Nanobody swaps against monothiol glutaredoxin-S5

The target is monothiol glutaredoxin-S5 from Pentapetalae.

Target sequence: MENLQKMISEKSVVIFSKNSCCMSHTIKTLFLDFGVNPTIYELDEINIGREIEQALAQLGCSPTVPVVFIGGQLVGGANQVMSLHLNRSLVPMLKRAGALWL

Starting nanobody, numbered sequentially along the chain: QVQLVESGGGSVQAGGSLRLSCAASGSISSFSAIGWFRQAPGKEREGVAALVVLSERTYYANSVKGRFTVSLDNAKNTVYLQMNSLKPEDTALYYCAATSEVAPDPLDPEEYDYWGQGTQVTVSA

Co-folded model of the target and the binder:
Amino acid sequence: MENLQKMISEKSVVIFSKNSCCMSHTIKTLFLDFGVNPTIYELDEINIGREIEQALAQLGCSPTVPVVFIGGQLVGGANQVMSLHLNRSLVPMLKRAGALWL
Amino acid sequence: QVQLVESGGGSVQAGGSLRLSCAASGSISSFSAIGWFRQAPGKEREGVAALVVLSERTYYANSVKGRFTVSLDNAKNTVYLQMNSLKPEDTALYYCAATSEVAPDPLDPEEYDYWGQGTQVTVSA
């Protein structure tokens, strides 16, 4: 939990993903189209990956990636990010998190 | 049934300090964000400071940056607002608010579901 809290507080956009998961590509592409370069942790490639998965499960996240944090807030997976986008809340949230400037 | 209770308000001269407390009846760890809001007479309620519970990342209105600090004490189940270098324009009724959902704008009162009754802060010249 401490490692998760540190990772999500230090960067404006954090995505936990696995190289084995193709759904992560869509979300990465969306952020890149906005001009946001997210910090991506591939849980199947990092030493603490299983520790982070356990912490995410304690937050009620399924074991399914991707899991997205913006401004230190748990947004959720691809559906939740897309809901914010369609609701016109995603770009303002990115700006408040310091990921975008006008 | 969530209840938020503010305390620590009062009267102080300009340049002074106050610390507001917000005690929750339920566990603060169940909220996504907790914010401090204020309303002066004849004005709209405005966001002052907010804290994302999980990351403890903080957000501040420009008018209070460098003067106010929001913090969380999980052991006491309490959120604080430390207000330093107070000015007469900080005079307002201060509210604690919480939400269990993501708050895209942590300083927007419309993001918050649970509200306290407020504590008065009065800053005299």
């Amino acid at each position: 939990m401490e490692n998760l809290q540190k990772m999500i507080s230090e960067k404006s956009v954090v995505i936990f993903s696995k190289n084995s998961c193709c759904m992560s590509h869509t979300i990465k592409t969306l952020f890149l189209d906005f001009g946001v370069n997210p910090t991506i942790y591939e849980l199947d490639e990092i030493n603490i990956g299983r520790e982070i998965e356990q912490a995410l499960a304690q937050l009620g996240c399924s074991p399914t990636v991707p899991v997205v944090f913006i401004g230190g807030q748990l947004v959720g997976g691809a559906n939740q990010v897309m809901s914010l986008h369609l609701n016109r809340s995603l770009v303002p949230m990115l700006k408040r998190a310091g990921a975008l400037w006008l | 049934q969530v209840q938020l209770v503010e305390s620590g308000g009062g009267s102080v001269q300009a340049g002074g300090s106050l610390r507001l407390s917000c005690a929750a009846s339920g566990s603060i760890s169940s909220f996504s964000a907790i914010g401090w809001f204020r309303q002066a007479p004849g004005k709209e309620r405005e966001g002052v400071a907010a804290l994302v519970v999980l990351s403890e990342r903080t957000y501040y209105a420009n008018s209070v940056k460098g003067r106010f600090t929001v913090s969380l004490d999980n052991a006491k189940n309490t959120v604080y607002l430390q207000m330093n270098s107070l000015k007469p324009e900080d005079t307002a009724l201060y509210y604690c608010a919480a939400t269990s959902e993501v708050a895209p704008d942590p300083l927007d009162p419309e993001e918050y579901d649970y509200w306290g009754q407020g504590t008065q802060v009065t800053v005299s010249a």

All structures and effects of sequence changes described here are computed predictions, not measurements.

1. The first candidate carries Leu54Pro in CDR2. In the starting design, which is the initial template, Leu54 rests against target Ile8 and Leu59, and its backbone hydrogen-bonds to target Gln5. The predicted effect is strongly negative, and the swap is dropped. No reliable binding arrangement emerges. Proline lacks both leucine's reach and a backbone NH, so it may undermine the packing, the hydrogen bond or the loop's shape.

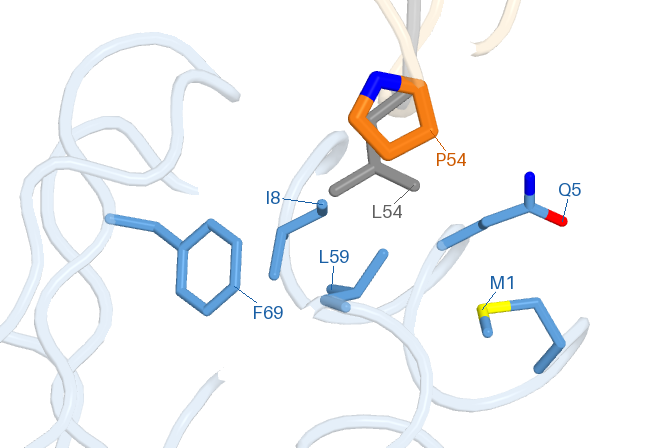
Leu54Pro overlaid on the template's pose, with the old side chain gray, the new one orange, and target residues including Gln5, Ile8 and Leu59 blue. The close-ups each come from a single predicted structure, whose polar contacts are dashed; some don't hold up in repeat predictions, and the text doesn't count them.

2. Ala103Leu enlarges a CDR3 residue whose backbone hydrogen-bonds to target Gln73. The calculation disfavors it, leaving the template unchanged. The bond survives and binder Pro106 now meets target Arg96, but binder Pro104 and Asp105 lose their packing against target Met93 and Arg96, respectively. The extra bulk probably shifts the loop.

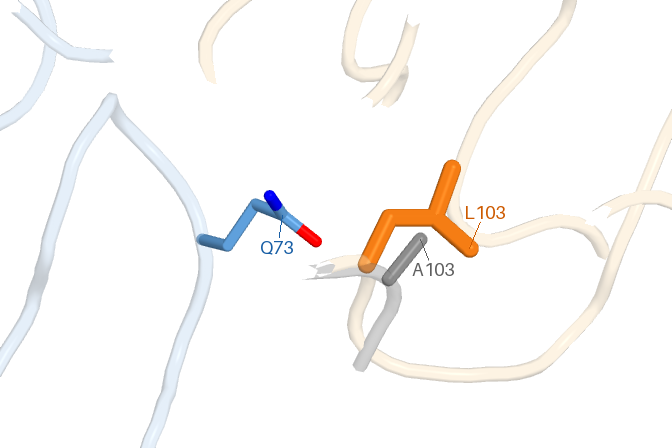
Ala103Leu beside target Gln73.

3. Ser32Gln/Val102Pro alters CDR1 and CDR3 together. Ser32 only grazes target Gln73, while Val102 lies against target Gln73 and Met93. The predicted effect is positive, and this candidate becomes the template. Gln32 contacts target Leu74 and hydrogen-bonds to its backbone, whereas Pro102 makes only glancing contacts. Binder Leu54 gains packing against target Gln5, and binder Ser55 loses a hydrogen bond to the target Gly72 backbone. Glutamine's reach to the target strand plausibly helps, though proline may also contribute by stiffening CDR3.

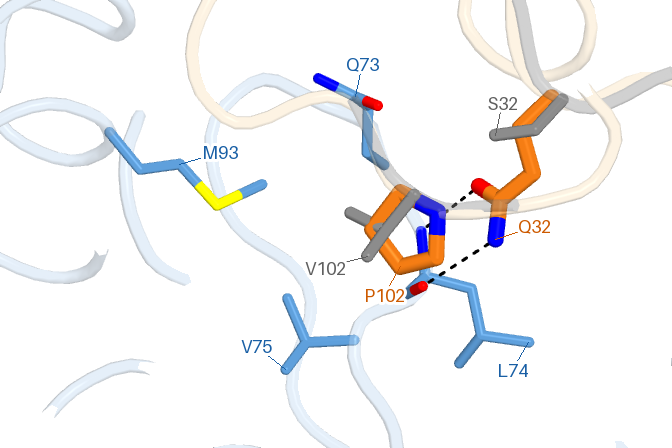
Ser32Gln/Val102Pro with target Gln73, Leu74, Val75 and Met93.

4. Val52Gln replaces a CDR2 side chain nestled against target Gly72 and Gln73. It is predicted to be very harmful, so valine stays. The nanobody can no longer be placed with confidence. A longer, polar side chain may not fit where the two proteins approach so closely.

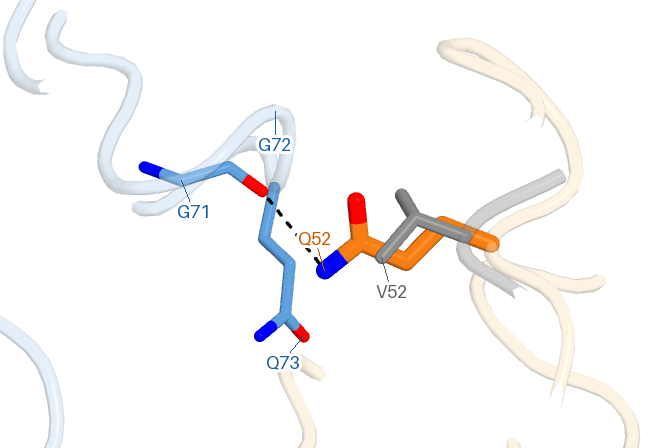
Val52Gln next to target Gly71, Gly72 and Gln73.

5. Tyr59Thr changes a CDR2 residue that leans on target Arg96 and hydrogen-bonds to the backbone of target Gly71. The predicted effect is negative, and the template keeps tyrosine. Thr59 has no consistent contact with the target. New hydrogen bonds run from binder Arg57 to the backbones of target Ser9 and Lys11, and from the binder Pro104 backbone to target Arg96. Apparently they cannot make up for a side chain too short to span the gap.

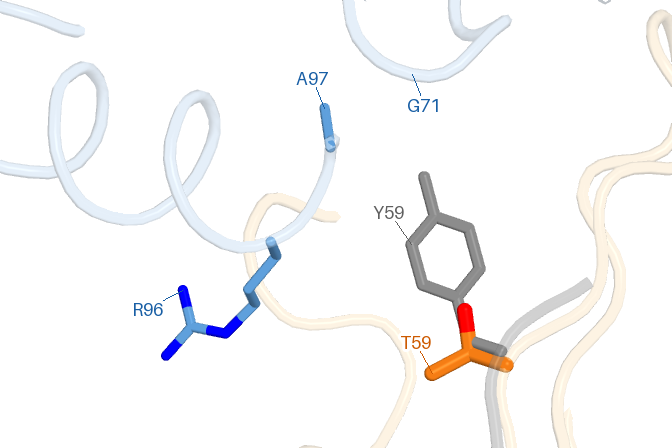
Tyr59Thr with target Gly71, Arg96 and Ala97.

6. Ala33Val modifies a CDR1 residue that has no stable contact with the target. The swap is favored by the calculation and joins the template. Val33 now reaches target Gln73, suggesting that its added methyl groups fill spare room beside that residue.

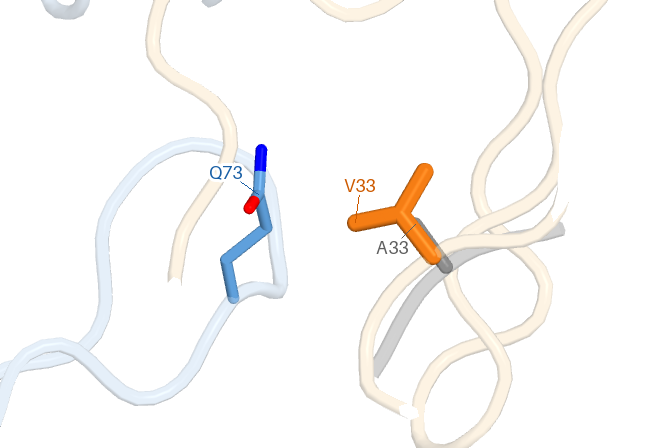
Ala33Val beside target Gln73.

7. Thr99Val exchanges a hydroxyl for a methyl group at a CDR3 position with no lasting target contact. It is predicted to be harmless but brings no gain, so the template stands. Val99 also stays clear of the target, which probably explains why a side chain of similar shape makes little difference.

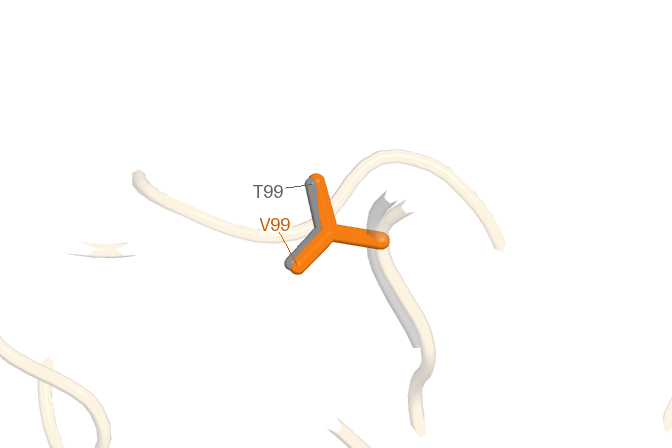
Thr99Val, with no target residue near enough to be drawn.

8. The next candidate is Arg57Tyr/Asp105Trp. Arg57 in CDR2 touches target Gly71 and hydrogen-bonds to the target Ala97 backbone, while Asp105 in CDR3 sits against target Arg96 and forms a salt bridge with it. The pair is strongly disfavored and is not kept. The modelled complex is too uncertain to assign contacts. Bulky aromatics would remove the salt bridge and probably the hydrogen bond, but the blame cannot be divided between the swaps.

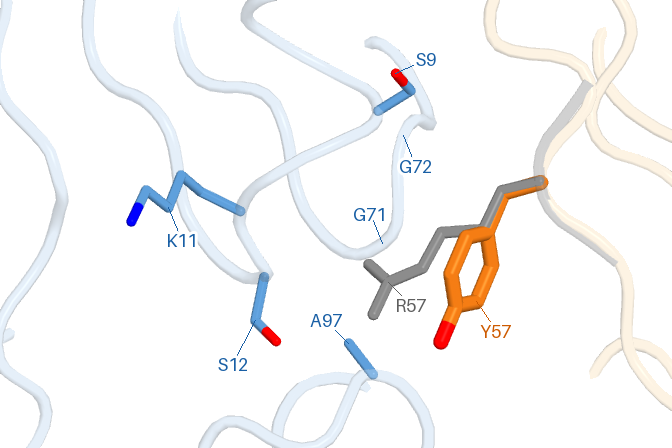
Arg57Tyr overlaid on the template's pose, near target Ser9, Gly71 and Ala97.

9. Pro104Ile alters a CDR3 residue that lies against target Ser89 and Met93 and, in the current template, makes a backbone hydrogen bond to target Arg96. The calculation gives a large negative effect, and proline is retained. No dependable pose is found. Since isoleucine is also nonpolar, what matters is likely proline's compact ring or its restraint on the loop.

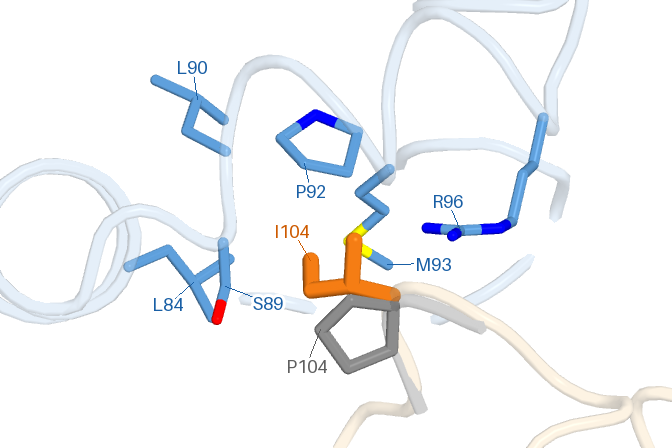
Pro104Ile superimposed on the template, near target Ser89, Met93 and Arg96.

10. Pro104Ile/Asp105Ser replaces the same proline, next to target Ser89 and Met93, along with the aspartate paired with target Arg96. This combination is predicted to be very harmful and is set aside. The nanobody's placement is again uncertain. Serine cannot form the salt bridge, but Pro104Ile alone already causes a large loss, so the cost of Asp105Ser is unknown.

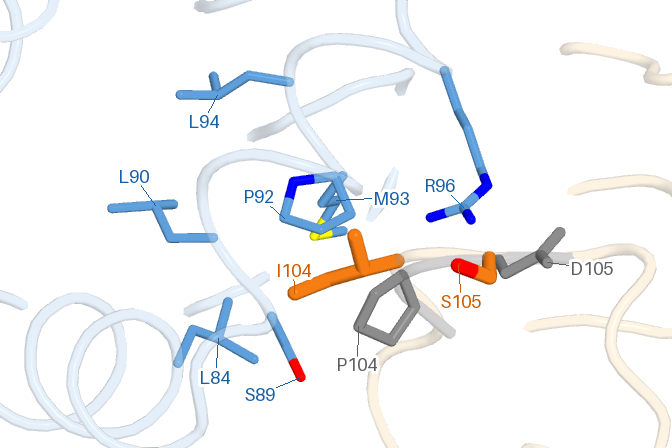
Pro104Ile/Asp105Ser on the template's pose, with target Ser89, Met93 and Arg96.

11. Tyr59Arg revisits the tyrosine that spans target Gly71 and Arg96. The calculation strongly disfavors it, and the template is unchanged. There is no trustworthy structure to inspect. A positive charge close to target Arg96 may be repelled, which would explain why arginine fares worse here than the short, neutral threonine.

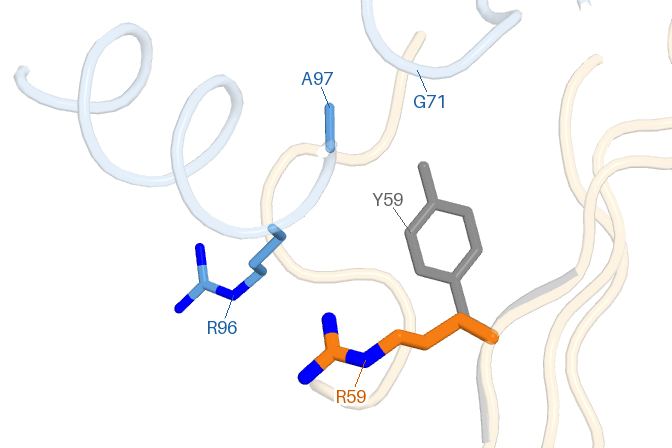
Tyr59Arg overlaid on the template, beside target Gly71, Arg96 and Ala97.

12. Gln32Val changes the CDR1 residue that contacts target Leu74 and hydrogen-bonds to its backbone. The predicted effect is negative, so glutamine remains. Val32 merely brushes target Gln73, and binder Leu54 loses its packing against target Gln5. Binder Arg57 gains a hydrogen bond to target Ser12 and binder Pro106 meets target Arg96, evidently without compensating. With Pro102 held constant, this result supports a role for glutamine's length and polar tip.

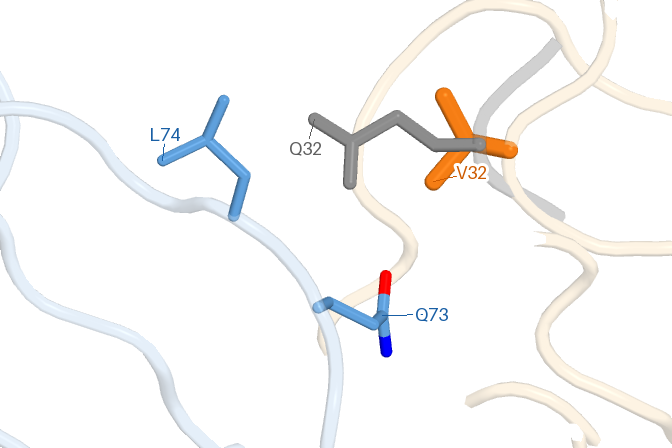
Gln32Val with target Gln73 and Leu74.

13. Pro104Leu/Asp105Tyr substitutes the CDR3 pair that covers target Ser89, Met93 and Arg96. A strongly negative effect is predicted, and neither swap is adopted. The binding geometry is unresolved. Loss of the proline ring, loss of the negative charge and added bulk could each contribute.

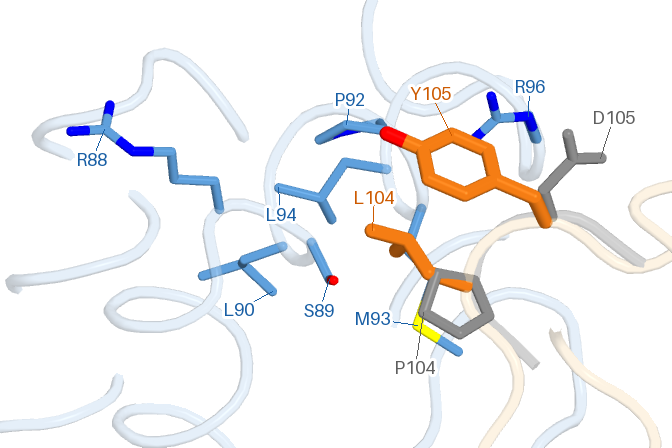
Pro104Leu/Asp105Tyr placed on the template's pose, near target Ser89, Met93 and Arg96.

14. Pro104Gln/Asp105Tyr puts a polar residue where proline meets target Ser89 and Met93, again with tyrosine replacing the partner of target Arg96. It too is predicted to be very harmful, and the template stays. No convincing complex forms in the model. Glutamine and leucine both fare badly, consistent with a need for proline, although the shared tyrosine could also be responsible.

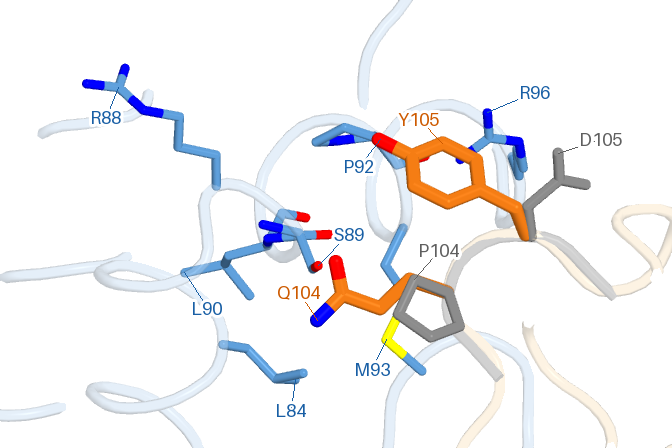
Pro104Gln/Asp105Tyr superimposed on the template, with target Ser89, Met93 and Arg96.

15. Arg57Tyr/Pro106Lys changes the arginine that engages target Gly71 and Ala97, plus a CDR3 proline that only skims target Gln73 and Arg96. The candidate is heavily disfavored and is discarded. Its contacts cannot be read reliably. Arg57Tyr is shared with candidate 8 and may be the common cause, but lysine could also loosen the loop or repel target Arg96.

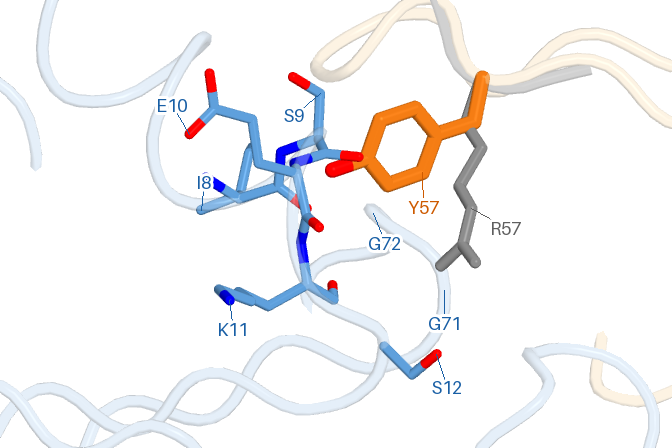
Arg57Tyr on the template's pose, near target Ser9, Lys11, Ser12 and Gly71.

16. Leu54Asp/Arg57Gly makes two swaps in CDR2. Leu54 touches target Gln5, Ile8 and Leu59, and Arg57 reaches target Gly71 and Ala97. The predicted effect is sharply negative, so both original residues stay. The model settles on no credible pose. Aspartate would bring a charge onto a largely hydrophobic patch, while glycine removes a side chain and adds flexibility; either could account for the loss.

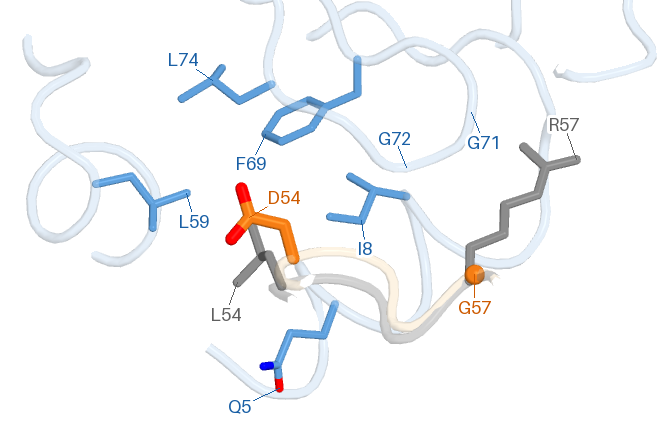
Leu54Asp/Arg57Gly overlaid on the template, with target Gln5, Ile8, Leu59 and Gly71.

17. Ser55Ile replaces a small CDR2 residue lying against target Ile8, Ser9 and Gly72. The swap is predicted to be helpful and enters the template. Ile55 keeps those contacts and adds target Gln5. Binder Val52 picks up packing against target Gly72, a contact that varies between templates, while binder Tyr59 loses its hydrogen bond to target Gly71. Isoleucine probably extends the nonpolar surface that neighboring Leu54 presents to the target's first helix.

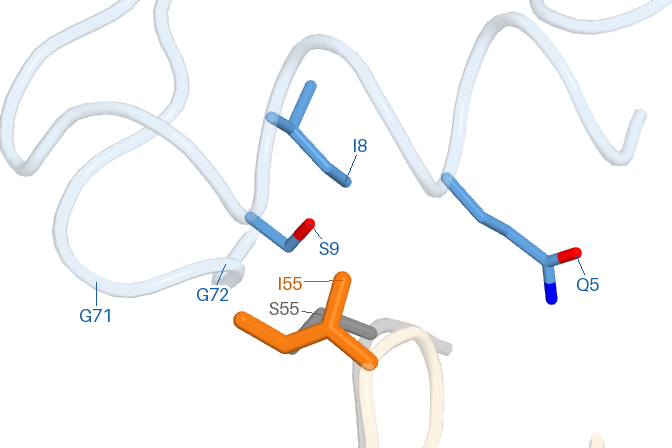
Ser55Ile with target Gln5, Ile8, Ser9 and Gly72.

The best design is candidate 17, which carries Ser32Gln/Ala33Val/Ser55Ile/Val102Pro. The calculation favors it over the starting nanobody by a wide margin and models its interface with confidence.

Final sequence: QVQLVESGGGSVQAGGSLRLSCAASGSISSFQVIGWFRQAPGKEREGVAALVVLIERTYYANSVKGRFTVSLDNAKNTVYLQMNSLKPEDTALYYCAATSEPAPDPLDPEEYDYWGQGTQVTVSA

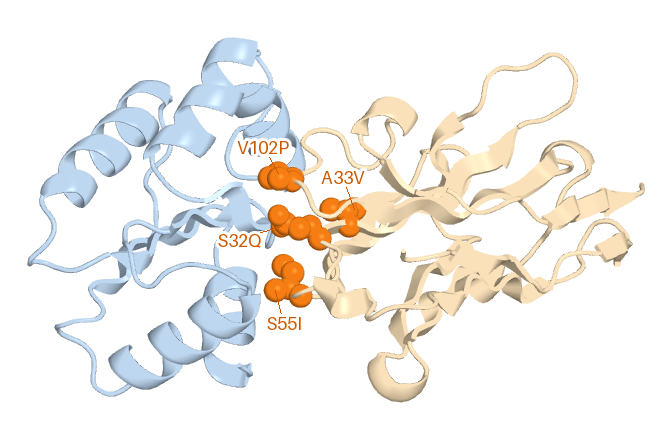
The whole final complex, with the target pale blue, the nanobody pale orange and the side chains that differ from the start as orange spheres.

The predictions favor a binder that covers the target strand around Gln73 and Leu74 together with the helices on either side. At the strand, they prefer a long polar side chain at binder position 32, able to bond to the target backbone, and compact valines at 33 and 52. Binder Ala103 bonds through its own backbone and does better than the larger leucine. On the side of target Gln5, Ile8 and Leu59, hydrophobic binder residues Leu54 and Ile55 are preferred.

Around target Met93, Arg96 and Ala97, the favored binder keeps Pro104 against the helix, aromatic Tyr59 and acidic Asp105 beside target Arg96, and Arg57 bonded to the target backbone. The case for Arg57 and Asp105 is less direct, because neither is swapped alone. The predictions argue against proline at binder position 54, glutamine at 52, valine at 32, a short or positively charged residue at 59, and giving up the proline at 104.